Biochemist: The target is a fungal Eka-like protein, with this sequence: MTGAKPANCLNALGGQLKKWSSNPVTGYYRNGFCQVGPDDIGNHSVAATLSDPFLDFTASRGNNLRSIGLKAGCKWCLCAARWREAFEFAKSQSLSSNDTINNNPIVPRVNLNATNIKALDVVKLEELRGFADDA

The starting design is a 67-residue minibinder: DEIEEILYYFYELFKKNKEAREIYIEFKKENGYSDSLPPPTKEEHLKILLKFYKYLIKELKKRKLKQ

The predicted pose of the binder on its target:
Amino acid sequence: MTGAKPANCLNALGGQLKKWSSNPVTGYYRNGFCQVGPDDIGNHSVAATLSDPFLDFTASRGNNLRSIGLKAGCKWCLCAARWREAFEFAKSQSLSSNDTINNNPIVPRVNLNATNIKALDVVKLEELRGFADDA
Amino acid sequence: DEIEEILYYFYELFKKNKEAREIYIEFKKENGYSDSLPPPTKEEHLKILLKFYKYLIKELKKRKLKQ
Repeated sequence: MTGAKPANCLNALGGQLKKWSSNPVTGYYRNGFCQVGPDDIGNHSVAATLSDPFLDFTASRGNNLRSIGLKAGCKWCLCAARWREAFEFAKSQSLSSNDTINNNPIVPRVNLNATNIKALDVVKLEELRGFADDA
Repeated sequence: DEIEEILYYFYELFKKNKEAREIYIEFKKENGYSDSLPPPTKEEHLKILLKFYKYLIKELKKRKLKQ
């Protein structure tokens, strides 16, 4: 019982997980927190701010977030693998063009205090830091 | 919240019982539920879990017969 409560969740920095959004109400359990439970196979851990380039990109990979009413600017607990897909694509573009990956608008900005530590099962903390607005 | 308490019951079930969690993964794949797009509301999440419960009972019976 206590293990299911957001107050017992750690963020990517090792602190207490902060709420990400109540409007839209986000999170796998729709409680506003990027809480990752054992049934959350998608690992909805990354506290992201969506952008139009990301929404276009992730829809092209079969993840149409607009179909559930999300738009640019929405705060969303994003599937960590979907964040990684965008990051890896941006990395491939950076190698081709020598552009800085951290400025690629395809990759969502993140909030590390609201990102569940389980995101680190999929991506490195240093990779998230490059897109963090809060740390 | 009655729905949240039921969701937390399944959370603990999946945490404690690897077999139940694996069966839930199979159930989601067979019914085409997205790993990336969670249910839009906790009410829809509950509906999916109730359907899963029926599936779980059936699957556990099959596994006992194979032993």

What is the site like?

Structural biologist: It consists mostly of target loops, including the N-terminus, Gly27 to Arg30 and much of Gly37 to His44, with helical residues such as Leu65, Ile68 and Arg82. The structures and outcomes we discuss are all computed, and none is measured.

Biochemist: What does p.Tyr11Asn do in the binder's first helix?

Structural biologist: It is computed to be unfavorable. A large aromatic side chain becomes a small amide, but neither the start nor the variant is placed reliably on the target, so contacts cannot explain the result.

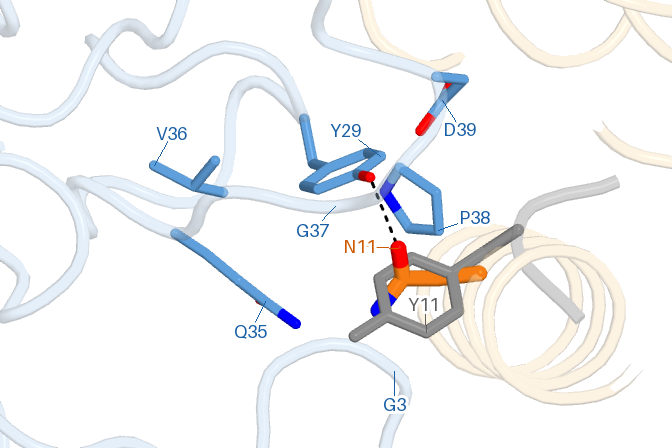
The p.Tyr11Asn edit, with the old side chain gray, the new one orange, and target residues including Tyr29, Gly37 and Pro38 blue. In every panel, a dashed line is a polar contact in that particular model; some don't hold up in repeat predictions, and the text doesn't count them.

Biochemist: And p.Asp35Ser, in the binder's loop?

Structural biologist: The predicted effect is neutral, so the start is retained. The edit removes a negative charge, and the binder's placement stays uncertain.

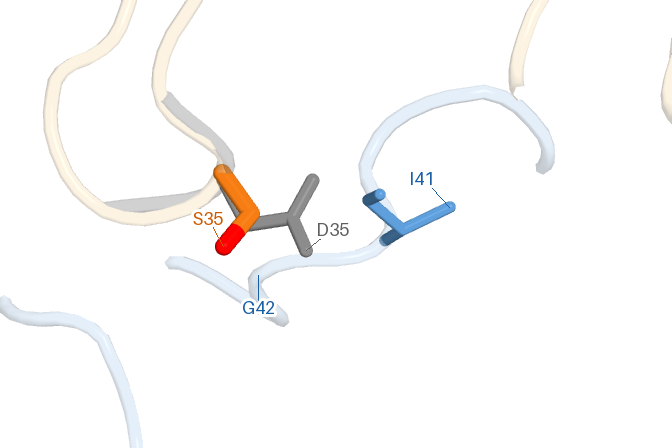
The p.Asp35Ser edit with target Ile41 and Gly42.

Biochemist: How does p.Lys15Leu fare in the first helix?

Structural biologist: It ranks lower than the start. A hydrophobic side chain replaces a charged one, but there is no dependable interface to interpret.

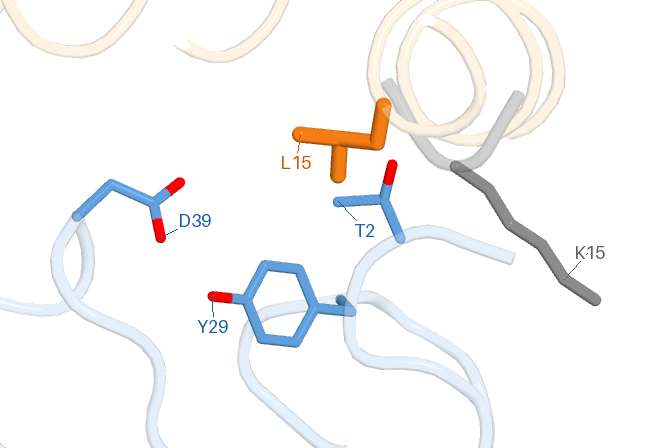
Superposed designs at p.Lys15Leu, with target Thr2, Tyr29 and Asp39.

Biochemist: What about p.His45Val, in the third helix?

Structural biologist: That is expected to reduce affinity. Valine lacks histidine's polar ring and generally suits helices poorly, though with the docking unresolved, either cause is a guess.

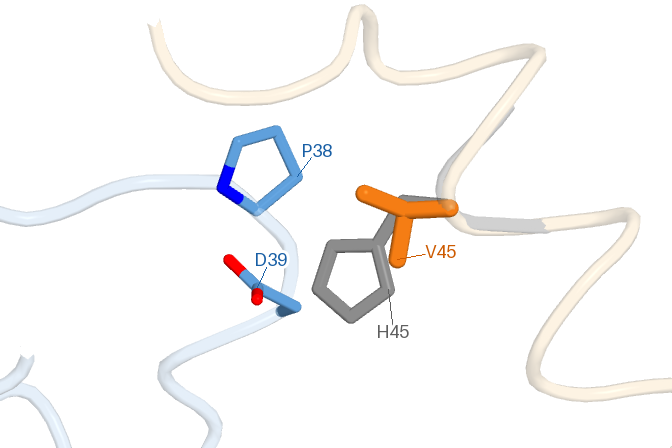
Superposed designs at p.His45Val, with target Pro38 and Asp39.

Biochemist: Back in the loop, what comes of p.Pro40Asp?

Structural biologist: The predicted effect is negative. Proline restricts the backbone, so losing it may loosen the loop. Neither model offers trustworthy contacts.

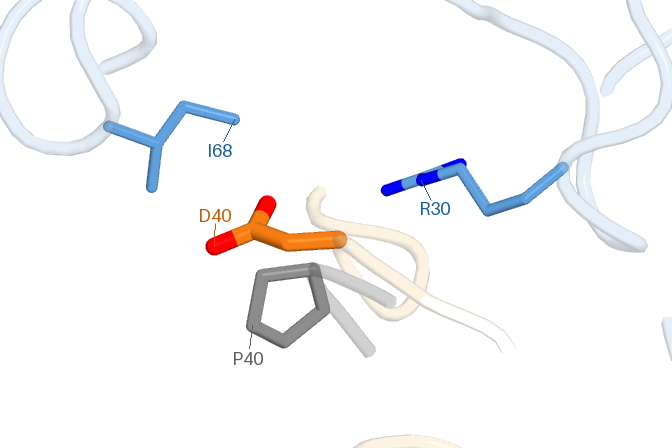
The p.Pro40Asp edit with target Arg30 and Ile68.

Biochemist: How about p.Tyr11Phe?

Structural biologist: It ranks lower than the start. Only the hydroxyl is removed, which suggests that a ring alone is insufficient here, although the binding mode remains undefined.

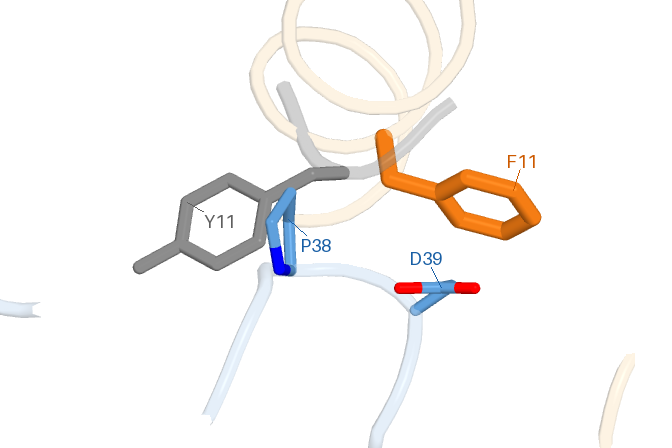
An overlay for p.Tyr11Phe, with target Pro38 and Asp39.

Biochemist: What does p.Leu37Ser do in the loop?

Structural biologist: It is computed to be unfavorable, so the start remains the best design so far. Losing hydrophobic bulk may matter, but neither design docks convincingly.

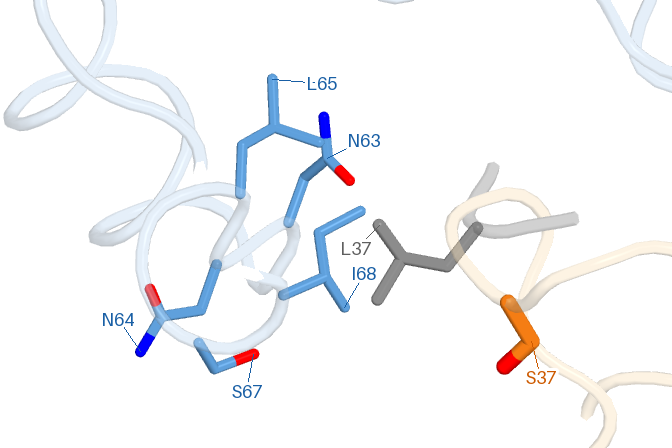
The p.Leu37Ser edit with target Asn63, Leu65 and Ile68.

Biochemist: And p.Leu37Ile?

Structural biologist: This variant ranks higher and becomes the best design so far. The binder now has a well-defined placement, with its Ile37 against target Leu65 and Ile68. Those aliphatic side chains suit a hydrophobic partner, which fits the serine result. Leucine is hydrophobic too, so I infer that shape also counts: isoleucine branches closer to the backbone and may fit the patch better or steady the loop.

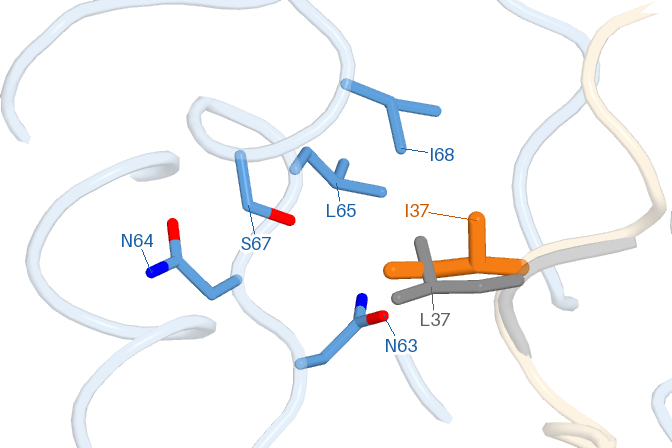
The p.Leu37Ile edit with target Asn63, Leu65 and Ile68.

Biochemist: On that background, what is the effect of p.Tyr11Leu?

Structural biologist: The predicted effect is strongly negative. Binder Tyr11 rests against target Ala4, Tyr29, Gly37 and Pro38, whereas with leucine the complex becomes uncertain. Tyrosine seems to bridge several stretches of the target, and asparagine, phenylalanine and leucine each lack its combination of a broad ring and a polar tip.

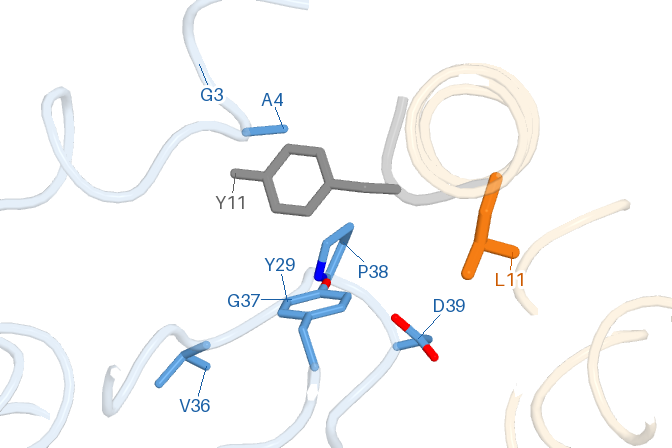
An overlay for p.Tyr11Leu, with target Ala4, Tyr29, Gly37 and Pro38.

Biochemist: What happens with p.Asp35Ile in the loop?

Structural biologist: It ranks lower than the best design so far. Binder Asp35 touches target Ile41 and makes a backbone hydrogen bond to target His44, while the variant has no reliable placement. Isoleucine looks like a reasonable partner for that hydrophobic neighbor, but in this sequence the loop may not accommodate it.

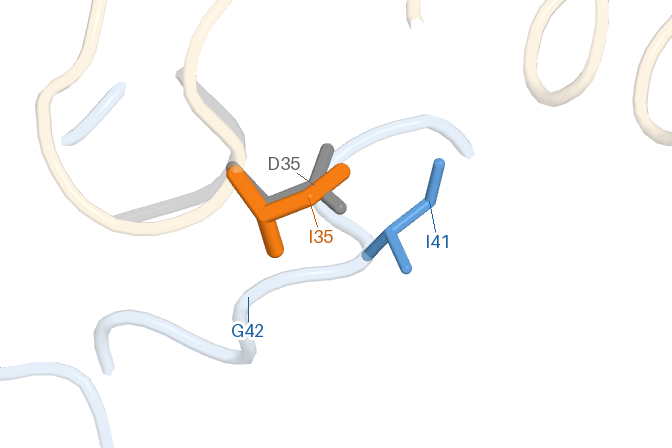
The p.Asp35Ile edit with target Ile41 and Gly42.

Biochemist: What about p.Ile25Leu in the second helix, together with p.Asp35Asn?

Structural biologist: The pair is expected to reduce affinity and is dropped. Both positions still touch target Ile41, but binder residue 35 loses its backbone hydrogen bond to target His44. A salt bridge from binder Glu5 to target Lys5 also disappears. Those losses may account for the result, though neither edit can be singled out.

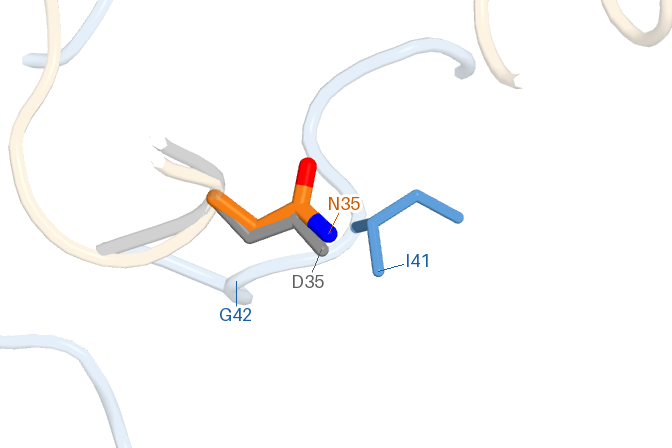
The p.Asp35Asn edit with target Ile41 and Gly42.

Biochemist: And p.Tyr8Asp in the first helix, combined with p.Ser36Asp in the loop?

Structural biologist: Together they are expected to enhance affinity greatly, and both join p.Leu37Ile in the best design so far. Binder Tyr8 lies against target Ala4 and hydrogen-bonds to target Asn31. Its replacement, Asp8, instead touches target Thr2 and Gly3, hydrogen-bonding to the former and to the backbone of the latter.

In the loop, binder Ser36's hydrogen bond to target Arg82 becomes a salt bridge from Asp36, which also meets target Asn63 and keeps the backbone hydrogen bond to target His44. Elsewhere, binder Glu5 loses its salt bridge with target Lys5, and binder Pro40 its backbone hydrogen bond to target Arg30. Pairing a carboxylate with arginine plausibly helps, but this variant cannot divide the credit.

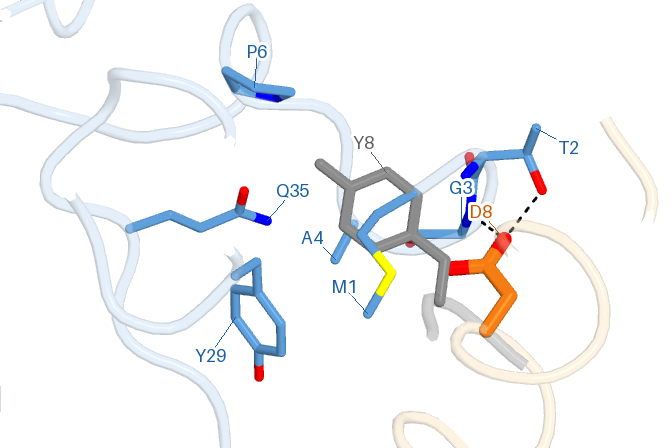
The p.Tyr8Asp edit with target Met1, Thr2, Gly3 and Ala4.

Biochemist: What does p.Glu4Ala do, early in the first helix?

Structural biologist: It is computed to be highly unfavorable. Glutamate and alanine both merely graze target Met1, so the contacts do not explain the drop.

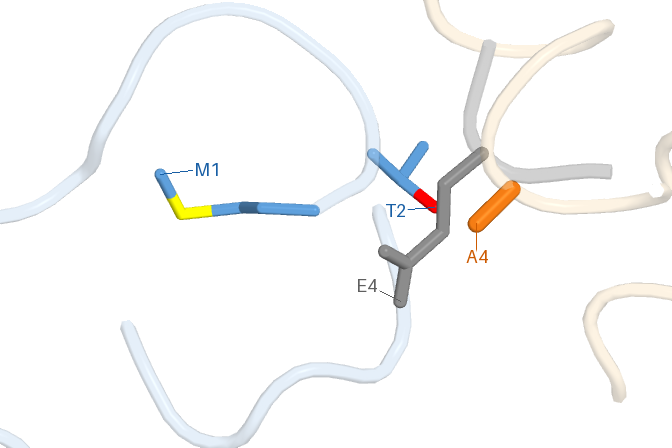
The p.Glu4Ala edit with target Met1 and Thr2.

Biochemist: How does p.Asp36Asn compare?

Structural biologist: It ranks far lower. Binder Asn36 keeps the backbone hydrogen bond to target His44 and the contact with target Asn63, but the salt bridge with target Arg82 becomes a hydrogen bond. Binder Ile37 also gains contact with target Leu65, while binder Asp8 stops packing against target Gly3. Since asparagine is nearly the same size as aspartate, this single edit suggests that the negative charge matters at position 36.

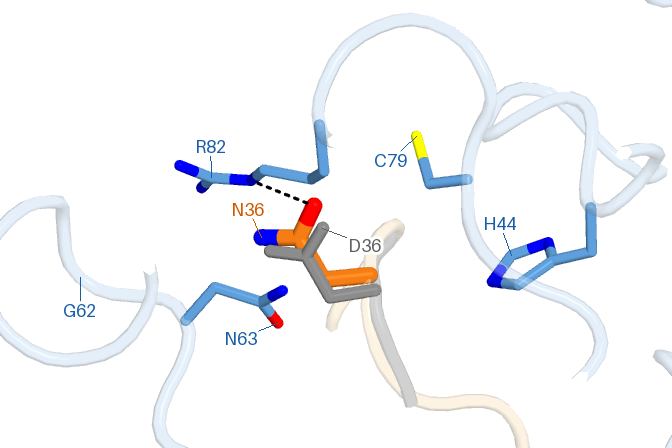
The p.Asp36Asn edit with target His44, Asn63 and Arg82.

Biochemist: What about p.His45Gln in the third helix?

Structural biologist: It is expected to reduce affinity sharply. Binder His45 sits against target Tyr28 and Tyr29, and with glutamine the docking is no longer dependable. A flat ring probably suits those aromatic neighbors, and neither glutamine nor valine supplies one.

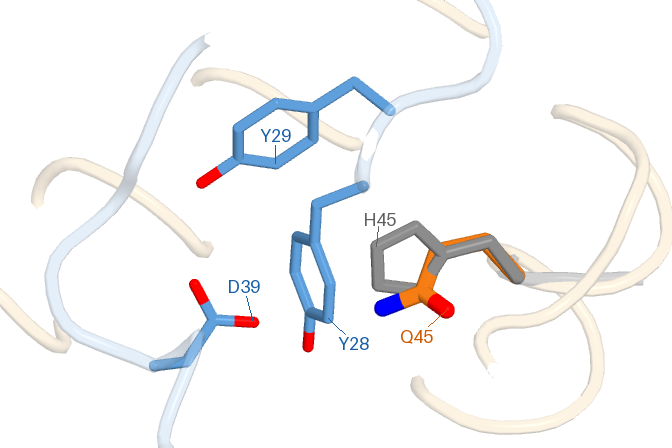
Superposed designs at p.His45Gln, with target Tyr28, Tyr29 and Asp39.

Biochemist: And p.Pro40Glu in the loop?

Structural biologist: The predicted effect is large and negative. Either residue only brushes target Arg30, but contacts shift elsewhere. Binder Pro38 gains packing against that arginine, binder Asp8 loses packing against target Thr2, and binder Lys28 loses its hydrogen bond to the backbone of target Asp39. Given the aspartate result as well, I suspect proline helps by holding the loop's shape.

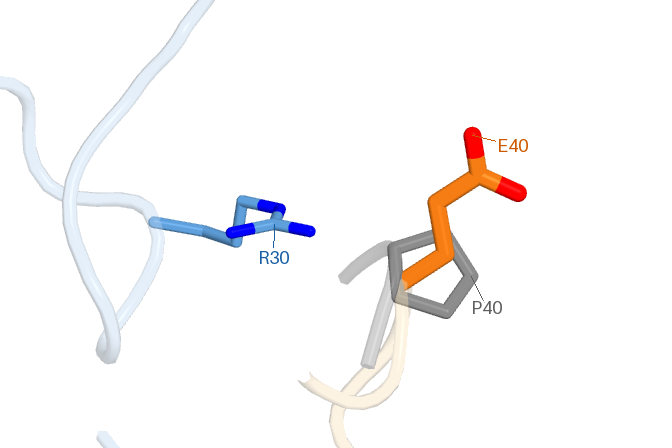
The p.Pro40Glu edit with target Arg30.

Biochemist: What follows from p.Phe14Leu in the first helix?

Structural biologist: That variant ranks much lower. Binder Phe14 lies on target Pro38 and Asp39, whereas the leucine variant cannot be placed with confidence. Aromatic faces often stack well on proline, an interaction leucine presumably cannot reproduce.

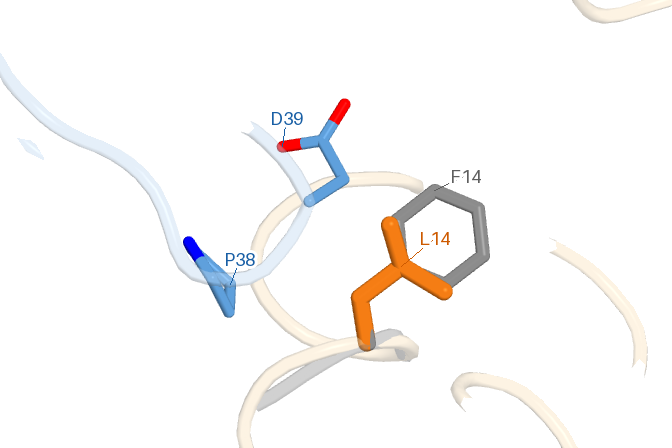
An overlay for p.Phe14Leu, with target Pro38 and Asp39.

Biochemist: How about p.Glu4Asn along with p.Arg21Val, in the first and second helices?

Structural biologist: The ranking is essentially unchanged, and neither edit is kept. Binder residue 4 still skims target Met1, and binder Val21 touches target Pro38 as the arginine does. Binder Lys15 gains contact with target Pro38, while target Arg30 gains packing from binder Lys42 and a backbone hydrogen bond from binder Pro40. Extra contacts therefore need not improve a prediction. Each edit might be harmless, or their effects might cancel.

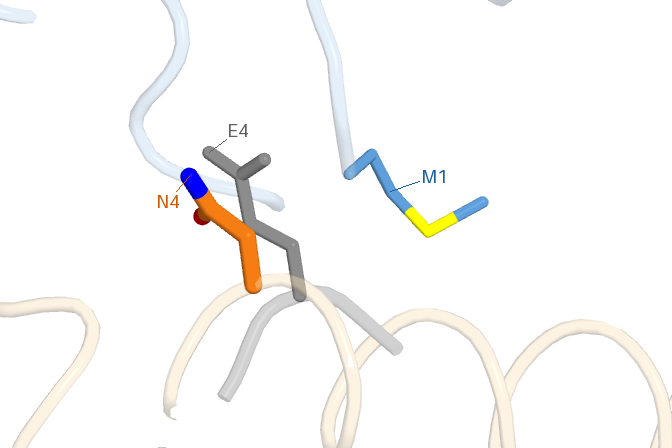
The p.Glu4Asn edit with target Met1.

Biochemist: What does p.Asp35Ile do in the present background?

Structural biologist: It is computed to be favorable and is carried forward. Binder Asp35 here only touches target Ile41, while Ile35 keeps that contact and adds a backbone hydrogen bond to target His44. Binder Lys28 gains a salt bridge with target Asp39, and binder Ile37 gains contact with target Leu65. Meanwhile, binder Asp8 loses its packing and hydrogen bond with target Gly3, and binder Tyr11 loses contact with target Tyr29.

The same edit ranks lower without p.Tyr8Asp and p.Ser36Asp, so its effect depends on one or both. Perhaps binder Asp36 anchors the loop, letting a hydrophobic neighbor settle against target Ile41.

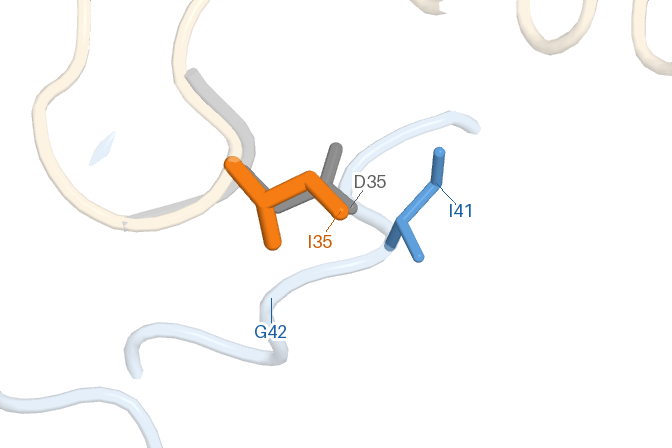
The p.Asp35Ile edit with target Ile41 and Gly42.

Biochemist: Which design is best overall?

Structural biologist: That one, carrying p.Tyr8Asp, p.Asp35Ile, p.Ser36Asp and p.Leu37Ile. It ranks far higher than the start and has a confidently predicted interface. Its sequence is: DEIEEILDYFYELFKKNKEAREIYIEFKKENGYSIDIPPPTKEEHLKILLKFYKYLIKELKKRKLKQ

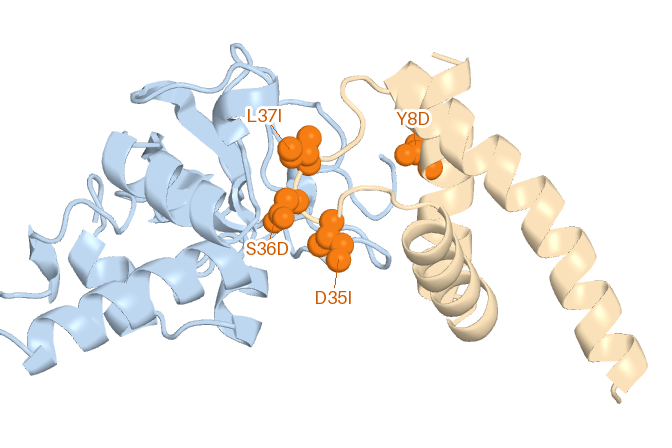
The whole final complex, with the target pale blue, the binder pale orange, and side chains that differ from the start as orange spheres.

Biochemist: So what does this target want from a binder?

Structural biologist: The predictions favor a binder loop with an acidic residue between two isoleucines: Asp36 for target Arg82, Ile37 for target Leu65 and Ile68, and Ile35 for target Ile41. That last choice is favored only in the background containing binder Asp8 and Asp36. Further along, binder Pro38 nestles against target Tyr28, His44 and Trp76, and binder Pro38 and Pro39 make backbone hydrogen bonds to target Arg30, though no variant tests either proline.

On the helices, the predictions favor rings: binder Tyr11 and Phe14 around target Pro38, and binder His45 against target Tyr28 and Tyr29. Binder Arg21, Tyr24 and Lys28 meet target Asp39, and binder Ile25 meets target Ile41, but their individual contributions are unresolved. So is that of binder Asp8, which ends up touching only target Met1.

The predictions argue against replacing those rings, neutralizing binder Asp36, putting serine at binder position 37, or exchanging binder Pro40 for an acidic residue. They also disfavor p.Glu4Ala and p.Lys15Leu, for reasons the contacts leave open.